User: An exposed phenylalanine sits on a helix of my target, an archaeal Roadblock/LAMTOR2 domain-containing protein. I have a 93-residue minibinder design for it.

The target sequence: MRTNQGKLVVNVAEKDILLKRFVGDFRKISGVEGCVITSSDGAILASDVSGNVNEEELGAITVFSAGIGSQLDSELKLGKLEKIVVEGPDYKIISIQSGPVFVGLSTAANVSVDMISSEVQDIASKLKEVV

The starting design: NIFEKIDELAEVHVEEFKELIEEKIEKLKRLLEENPDDEDAEERRKLIEKLEDTLDNLEELIEEKKERFIEVVKERLERKEEEEEEEEEEEEN

Advisor: That residue is the target's Phe64. Every structure and binding effect here is inferred by computation, not observed. Each swap changes the binder, and each design is compared with the incumbent, the best so far.

User: The start has no reliable placement on the target, so the contacts of its Lys66, in helix 2, are unknown. Does K66A help or hurt?

Advisor: It is predicted to help greatly, and becomes the incumbent. The binder now docks, with Ala66 against target Phe64. Probably a small methyl group leaves room for the ring where a long, charged lysine does not.

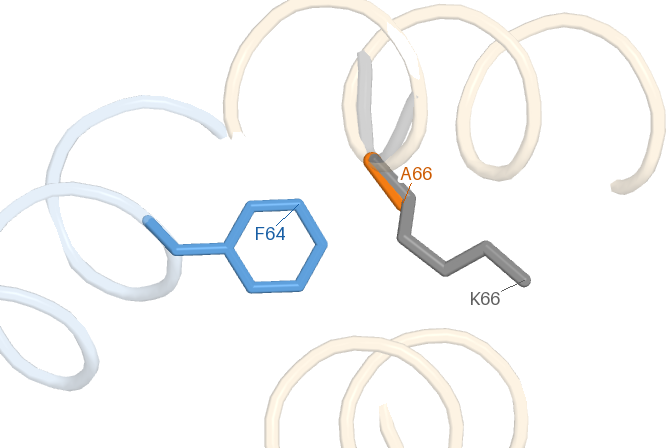
K66A beside target Phe64, with the old side chain gray, the new one orange and target residues blue. Throughout, dashed lines are the polar contacts of just the one model drawn; only those that persist from model to model count as bonds in the text.

User: In binder helix 1, Ile2 touches target Glu56 and Glu57, and Phe17 touches target Ile68, Gly69, Leu72 and Leu81. In helix 2, Arg79 and Lys80 form salt bridges with target Asp41 and Glu56, respectively. Does combining I2A, F17R, R79E and K80N lose or gain affinity?

Advisor: It loses a great deal of predicted affinity, and no dependable pose remains. Arginine in a greasy patch and glutamate facing an aspartate are both suspects, but neither is isolated.

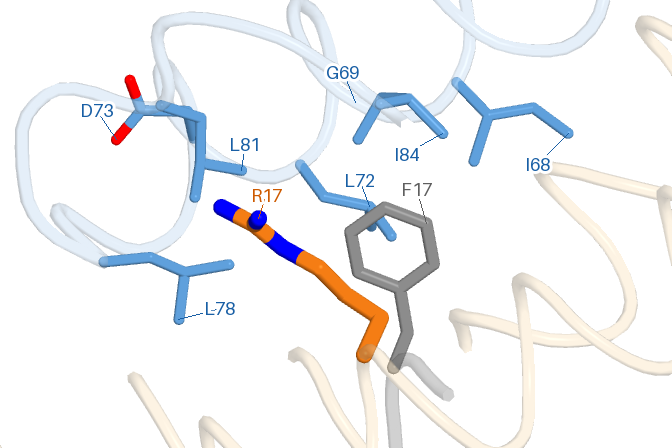
F17R, laid onto the earlier design's pose, near target Ile68, Gly69, Leu72 and Leu81.

User: Binder His13, in helix 1, lies against target Phe64 and Ser65 and hydrogen-bonds to the serine. With H13N, does the binder hold on any differently?

Advisor: Yes, its modelled hold is far weaker, and its placement becomes uncertain. Asparagine can hydrogen-bond too, so the ring's reach and flat surface probably matter.

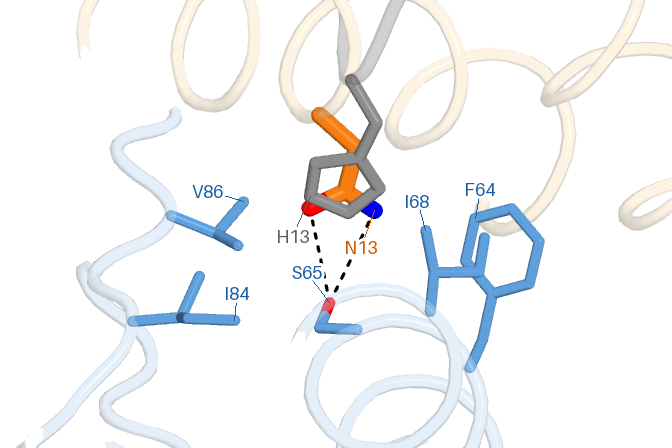
H13N with target Phe64, Ser65, Ile68 and Val86.

User: Binder Glu26 in helix 1 and Glu59 in helix 2 make no lasting target contact. Would E26A with E59A outcompete the incumbent?

Advisor: Plausibly not; the predictions look evenly matched, so the incumbent stays. Neither alanine engages the target, and these charges seem dispensable.

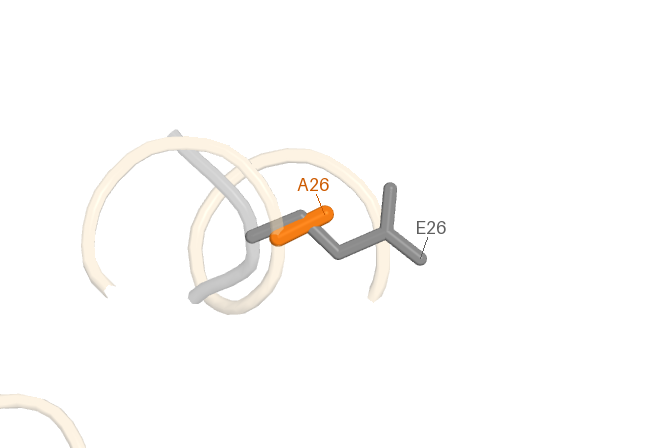
E26A, with no target residue near enough to draw.

User: Binder Lys5 forms a salt bridge with target Glu57, and Leu9 touches target Ile61, Phe64 and Val86. In helix 2, Leu51 meets target Leu76, and Phe69 covers target Ala60, Val63 and Phe64. Would ordering K5N, L9V, L51I and F69Y together give me a better binder?

Advisor: No, a much worse one, by prediction. Binder Ile51 and Tyr69 keep their partners, but Asn5 disengages and Val9 reaches only target Phe64. Binder contacts with target Asp41, Gly42 and Glu56 also drop away. The lost salt bridge or a hydroxyl on a nonpolar surface could contribute; the blame cannot be divided.

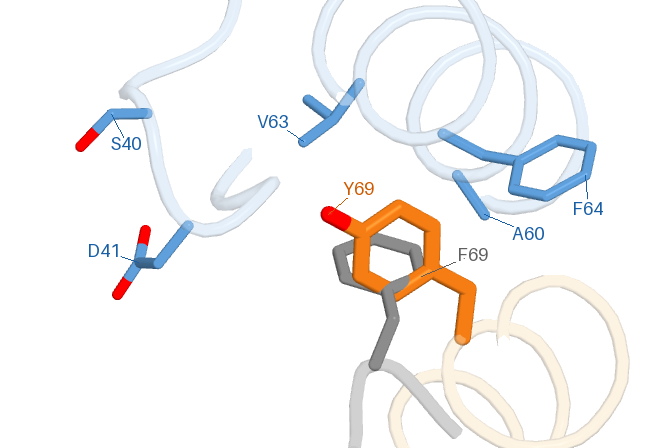
F69Y with target Asp41, Ala60, Val63 and Phe64.

User: Binder Phe17 fills the patch around target Ile68 and Leu72, while Leu61, in helix 2, just grazes that leucine. Does F17L with L61S help or hurt?

Advisor: It hurts badly in the prediction. Binder Leu17 retains only target Leu72, and Ser61 has no stable partner. The binder gains contact with target Ala60 but loses links to Gly42, Glu56 and Lys77. Leucine may underfill the patch, though serine could also weaken the binder's helix.

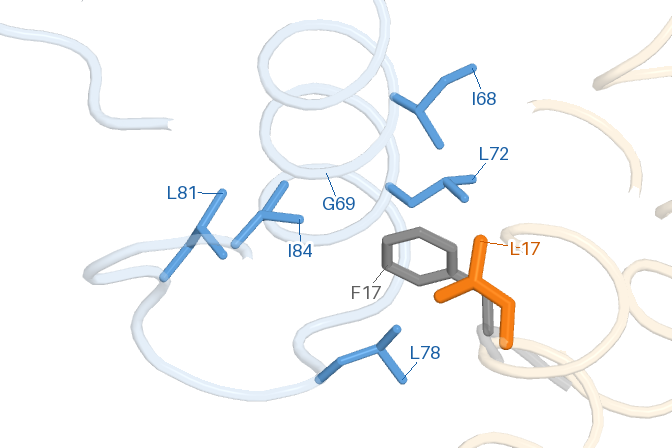
F17L with target Ile68, Gly69, Leu72 and Leu81.

User: Take binder Phe17 alone, against target Ile68, Gly69, Leu72 and Leu81. Does F17W lose or gain affinity?

Advisor: It loses predicted affinity. Binder Trp17 trades target Leu81 for Leu78, and binder Lys24 loses its hydrogen bond to the target's Lys77 backbone. The larger ring seems to fit, but may shift its neighbors unfavorably in this design.

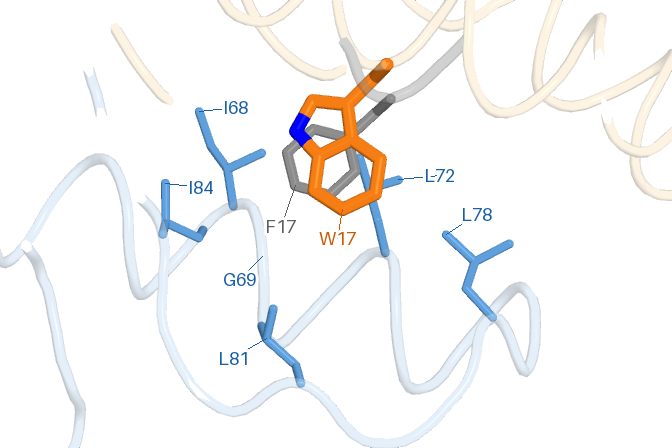
F17W with target Ile68, Gly69, Leu72, Leu78 and Leu81.

User: Binder Arg76, in helix 2, lies along the target's Asp41, Gly42 and Ala43 loop, hydrogen-bonds to the Asp41 backbone and forms a salt bridge with target Glu56. Does R76Y change the hold?

Advisor: Yes, the computed hold falls sharply, with no trustworthy pose. Tyrosine lacks the positive charge and multiple hydrogen-bond donors that probably suit this acidic corner.

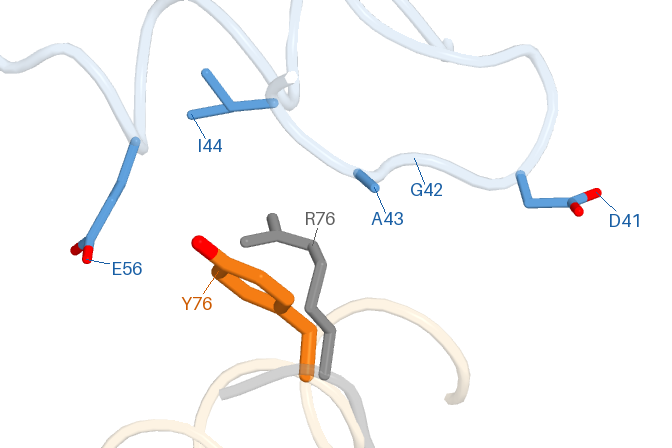
R76Y with target Asp41, Gly42, Ala43 and Glu56.

User: Asn1, at the binder's tip, brushes target Glu57, and Ile62, in helix 2, rests on target Ile68. Would N1R with I62L outcompete the incumbent?

Advisor: No, it is predicted to lose heavily. Binder Arg1 finds no lasting partner, and Leu62 still meets target Ile68. Binder Ala10 leaves target Phe64, and binder Val72 leaves target Asp41. These modest changes do not readily explain so large a drop.

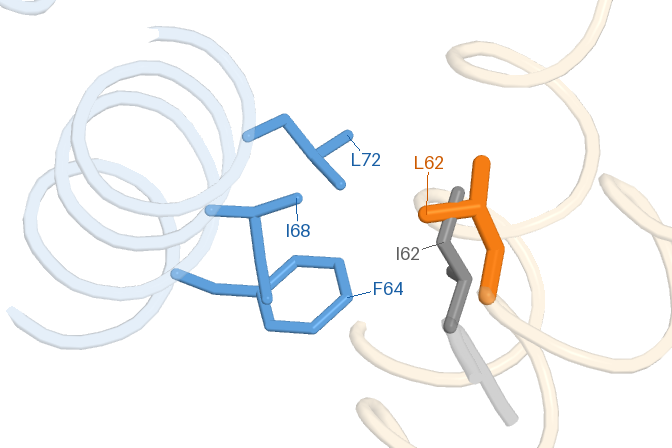
I62L with target Phe64, Ile68 and Leu72.

User: Binder Phe17 sits against target Ile68, Gly69, Leu72 and Leu81, and Ala66 against target Phe64. Would ordering F17Y with A66K get me a better binder?

Advisor: No, the prediction is a far worse one, without a settled pose. Restoring the starting lysine could be enough to explain that, so this says little about tyrosine.

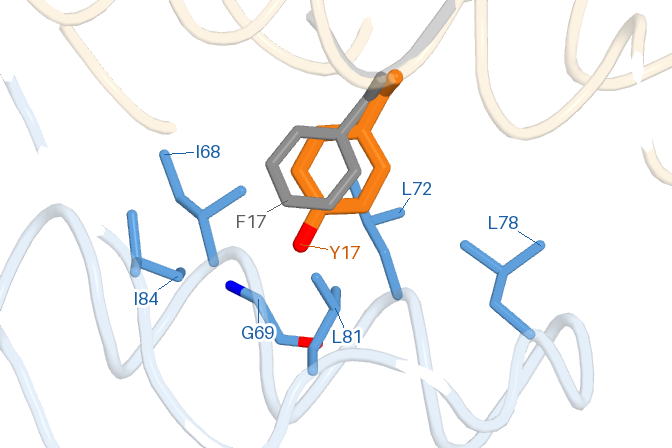
F17Y with target Ile68, Gly69, Leu72 and Leu81.

User: In binder helix 2, Leu47 touches target Leu76, and Lys80 pairs with target Glu56. Does L47Y with K80I help or hurt?

Advisor: It is expected to hurt greatly. Binder Tyr47 hydrogen-bonds to the backbone of target Leu76 and Lys77, while Ile80 disengages. The binder gains contacts with target Ala60 and Leu78, but its Lys24 loses the backbone bond and its Arg76 the salt bridge. The new bonds may come at the expense of better ones.

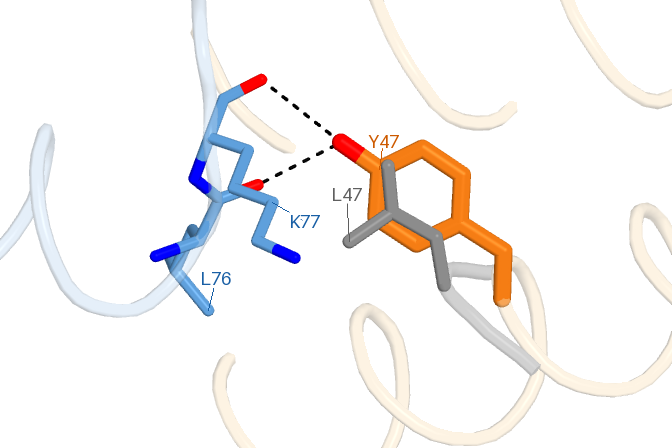
L47Y with target Leu76 and Lys77.

User: Binder Leu9, in helix 1, touches target Ile61, Phe64 and Val86, and Lys80 has its salt bridge to target Glu56. Does L9A with K80Q lose or gain affinity?

Advisor: It gains predicted affinity and becomes the incumbent. Binder Ala9 keeps target Phe64 and Val86, while Gln80 has no steady partner. Binder Ile2 and Ile6 now reach target Ala60, and binder Val12 reaches target Val86. Less bulk may let helix 1 settle closer, though neither swap is isolated. The Lys80 salt bridge appears nonessential.

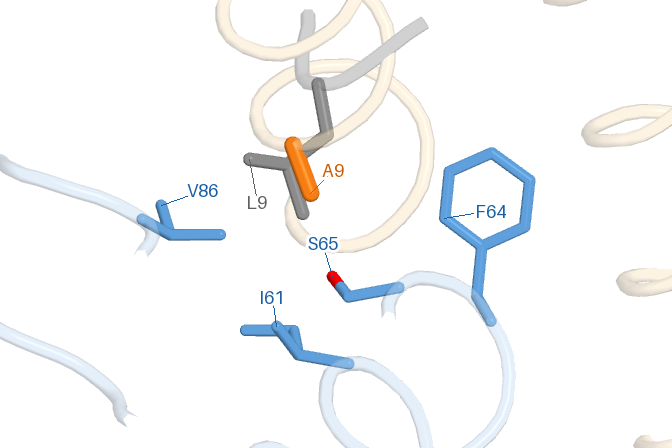
L9A with target Ile61, Phe64, Ser65 and Val86.

User: Binder Lys65, in helix 2, lies against target Ile68 and Gln71 and hydrogen-bonds to the glutamine. Does K65M change the hold?

Advisor: Not really; the modelled hold is about the same, and the incumbent stays. Methionine keeps both neighbors without the hydrogen bond, and binder His13 adds target Ile68 and Val86. Lysine's long carbon chain may matter more than its tip.

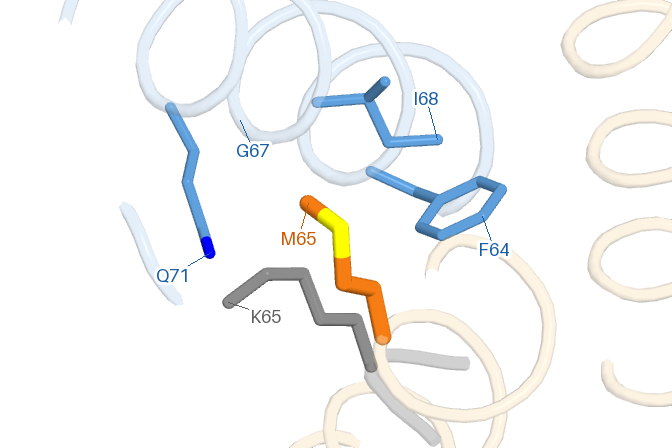
K65M with target Phe64, Gly67, Ile68 and Gln71.

User: Binder Leu77, in helix 2, makes no persistent target contact. Would L77A outcompete the incumbent?

Advisor: No, it is predicted to lose. Alanine also stays clear of the target, yet binder Ile2, Ile6 and Leu47 lose target Glu56, Ala60 and Leu76, respectively. The leucine may brace the binder's own helices.

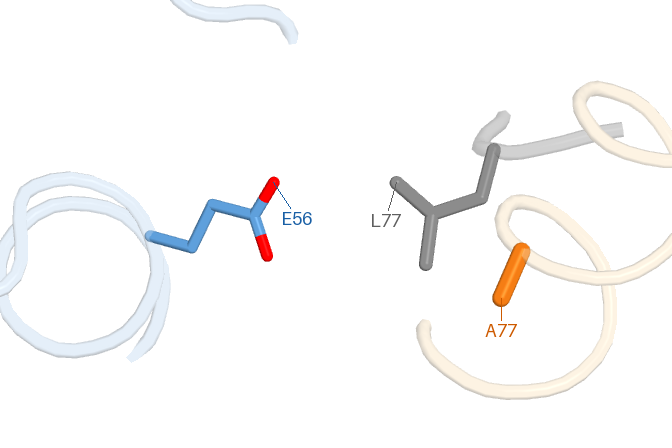
L77A with target Glu56.

User: In the present incumbent, binder Phe17 touches target Ile68, Gly69, Leu72, Leu78 and Leu81. Would ordering F17W on this background give me a better binder?

Advisor: No, a roughly equivalent one by prediction, so the incumbent stands. Binder Trp17 trades target Leu81 for Ile84. Binder Ala9 and His13 gain contacts, while Lys24 and Leu47 lose some. Tryptophan's earlier cost is absent, so its fit seems to depend on the surrounding binder.

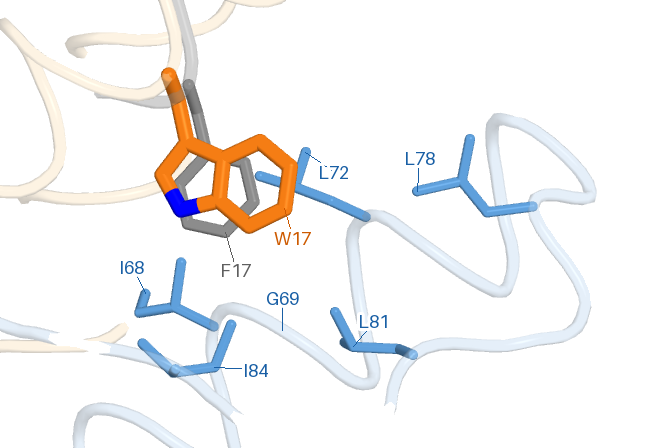
F17W with target Ile68, Gly69, Leu72, Leu81 and Ile84.

User: Besides Phe17 in that patch, binder helix 1 has Lys24 touching target Leu78 and bonding to the target's Lys77 backbone. Does F17W with K24H help or hurt?

Advisor: Neither, in the prediction, and the incumbent remains. Binder Trp17 keeps the patch except target Leu81, while His24 disengages and Leu47 leaves target Leu76. New binder contacts with target Ile61, Ile68 and Leu72 may compensate.

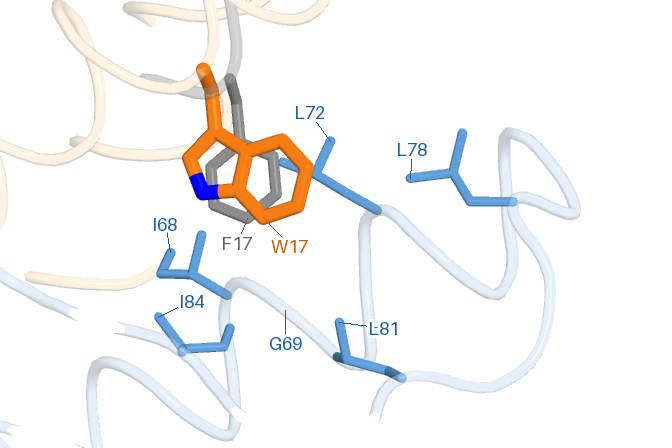
F17W with target Ile68, Gly69, Leu72 and Leu78.

User: Binder Ala9 touches target Phe64 and Val86, Lys24 meets target Lys77 and Leu78, and Leu51 and Thr54, in helix 2, both touch target Leu76. Does combining A9T, K24H, L51A and T54V lose or gain affinity?

Advisor: It gains computed affinity and becomes the incumbent. Binder Thr9 adds target Ile61. Binder His24 keeps target Leu78 and bonds to the target's Leu76 backbone, while binder Ala51 and Val54 stay against that leucine. Elsewhere, binder His13, Phe17 and Leu20 gain target Ile68, Ile84 and Leu78, respectively, though Phe17 leaves Leu78 and binder Lys50 loses its bond to the target's Glu75 backbone. A snugger nonpolar fit is plausible, but no single swap earns the credit.

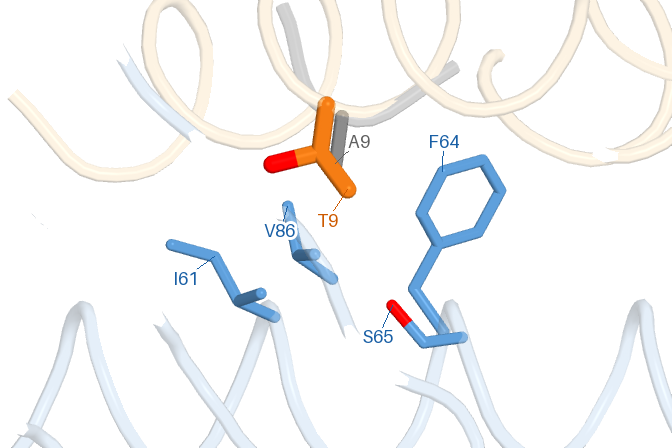
A9T with target Ile61, Phe64, Ser65 and Val86.

User: Binder Glu16 bonds to the target's Glu87 backbone, and Leu20 touches target Leu78. Binder Leu61 skims target Gln71 and Glu75, and Lys65 meets target Ile68 and Gln71. With E16M, L20V, L61I and K65M, is the hold any different?

Advisor: Not really; the predicted hold is much the same, so the incumbent stays. Binder Met16 touches target Ile84, Val20 and Met65 keep their neighbors, and Ile61 disengages. Binder His24 and Arg76 gain polar links to target Lys77 and Asp41, while Thr9 and Phe17 shed nonpolar contacts. Gains and losses may cancel.

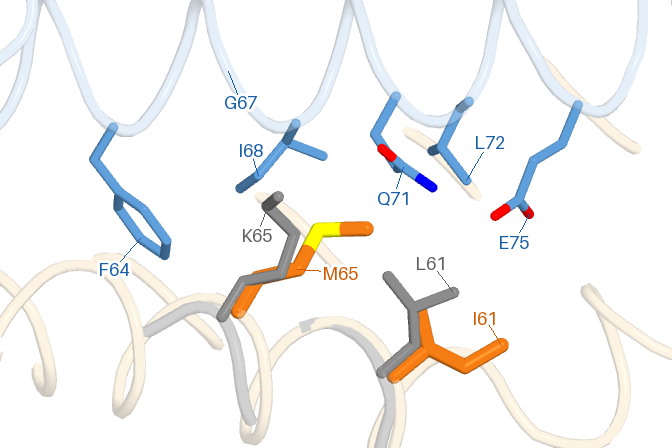
K65M and L61I with target Ile68, Gln71, Leu72 and Glu75.

User: Which design is best overall, and what does this target want?

Advisor: The best carries L9T, K24H, L51A, T54V, K66A and K80Q. It is predicted to bind far better than the start, with a confidently modelled interface.

Its sequence: NIFEKIDETAEVHVEEFKELIEEHIEKLKRLLEENPDDEDAEERRKLIEKAEDVLDNLEELIEEKAERFIEVVKERLERQEEEEEEEEEEEEN

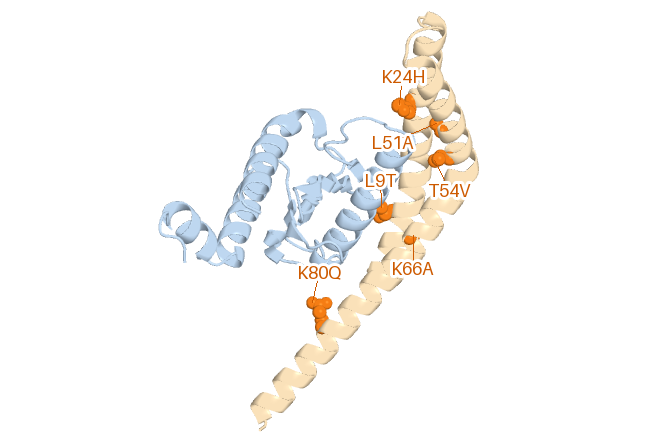
The final complex, target pale blue and binder pale orange, with side chains that differ from the start as orange spheres.

The predictions favor two binder helices enclosing target Phe64, with small Ala66 beside the ring, His13 also bonding to target Ser65, and Phe69 covering target Ala60 and Val63. Alanine or threonine at binder position 9 features in the improved designs, always alongside other swaps.

Target Ile68, Gly69 and Leu72 appear to suit an aromatic ring at binder position 17, with phenylalanine more dependable than tryptophan. Target Leu76 and Leu78 take mostly nonpolar partners, including binder Leu20, Ile21, Leu47, Ala51 and Val54. The acidic corner of target Asp41 and Glu56 favors binder Arg76, accompanied by Arg79, while binder position 65 accepts lysine or methionine.

In the binder, the predictions argue against lysine at 66, asparagine at 13, tyrosine at 76, and trimming Leu77, which seems to support the interface without touching the target.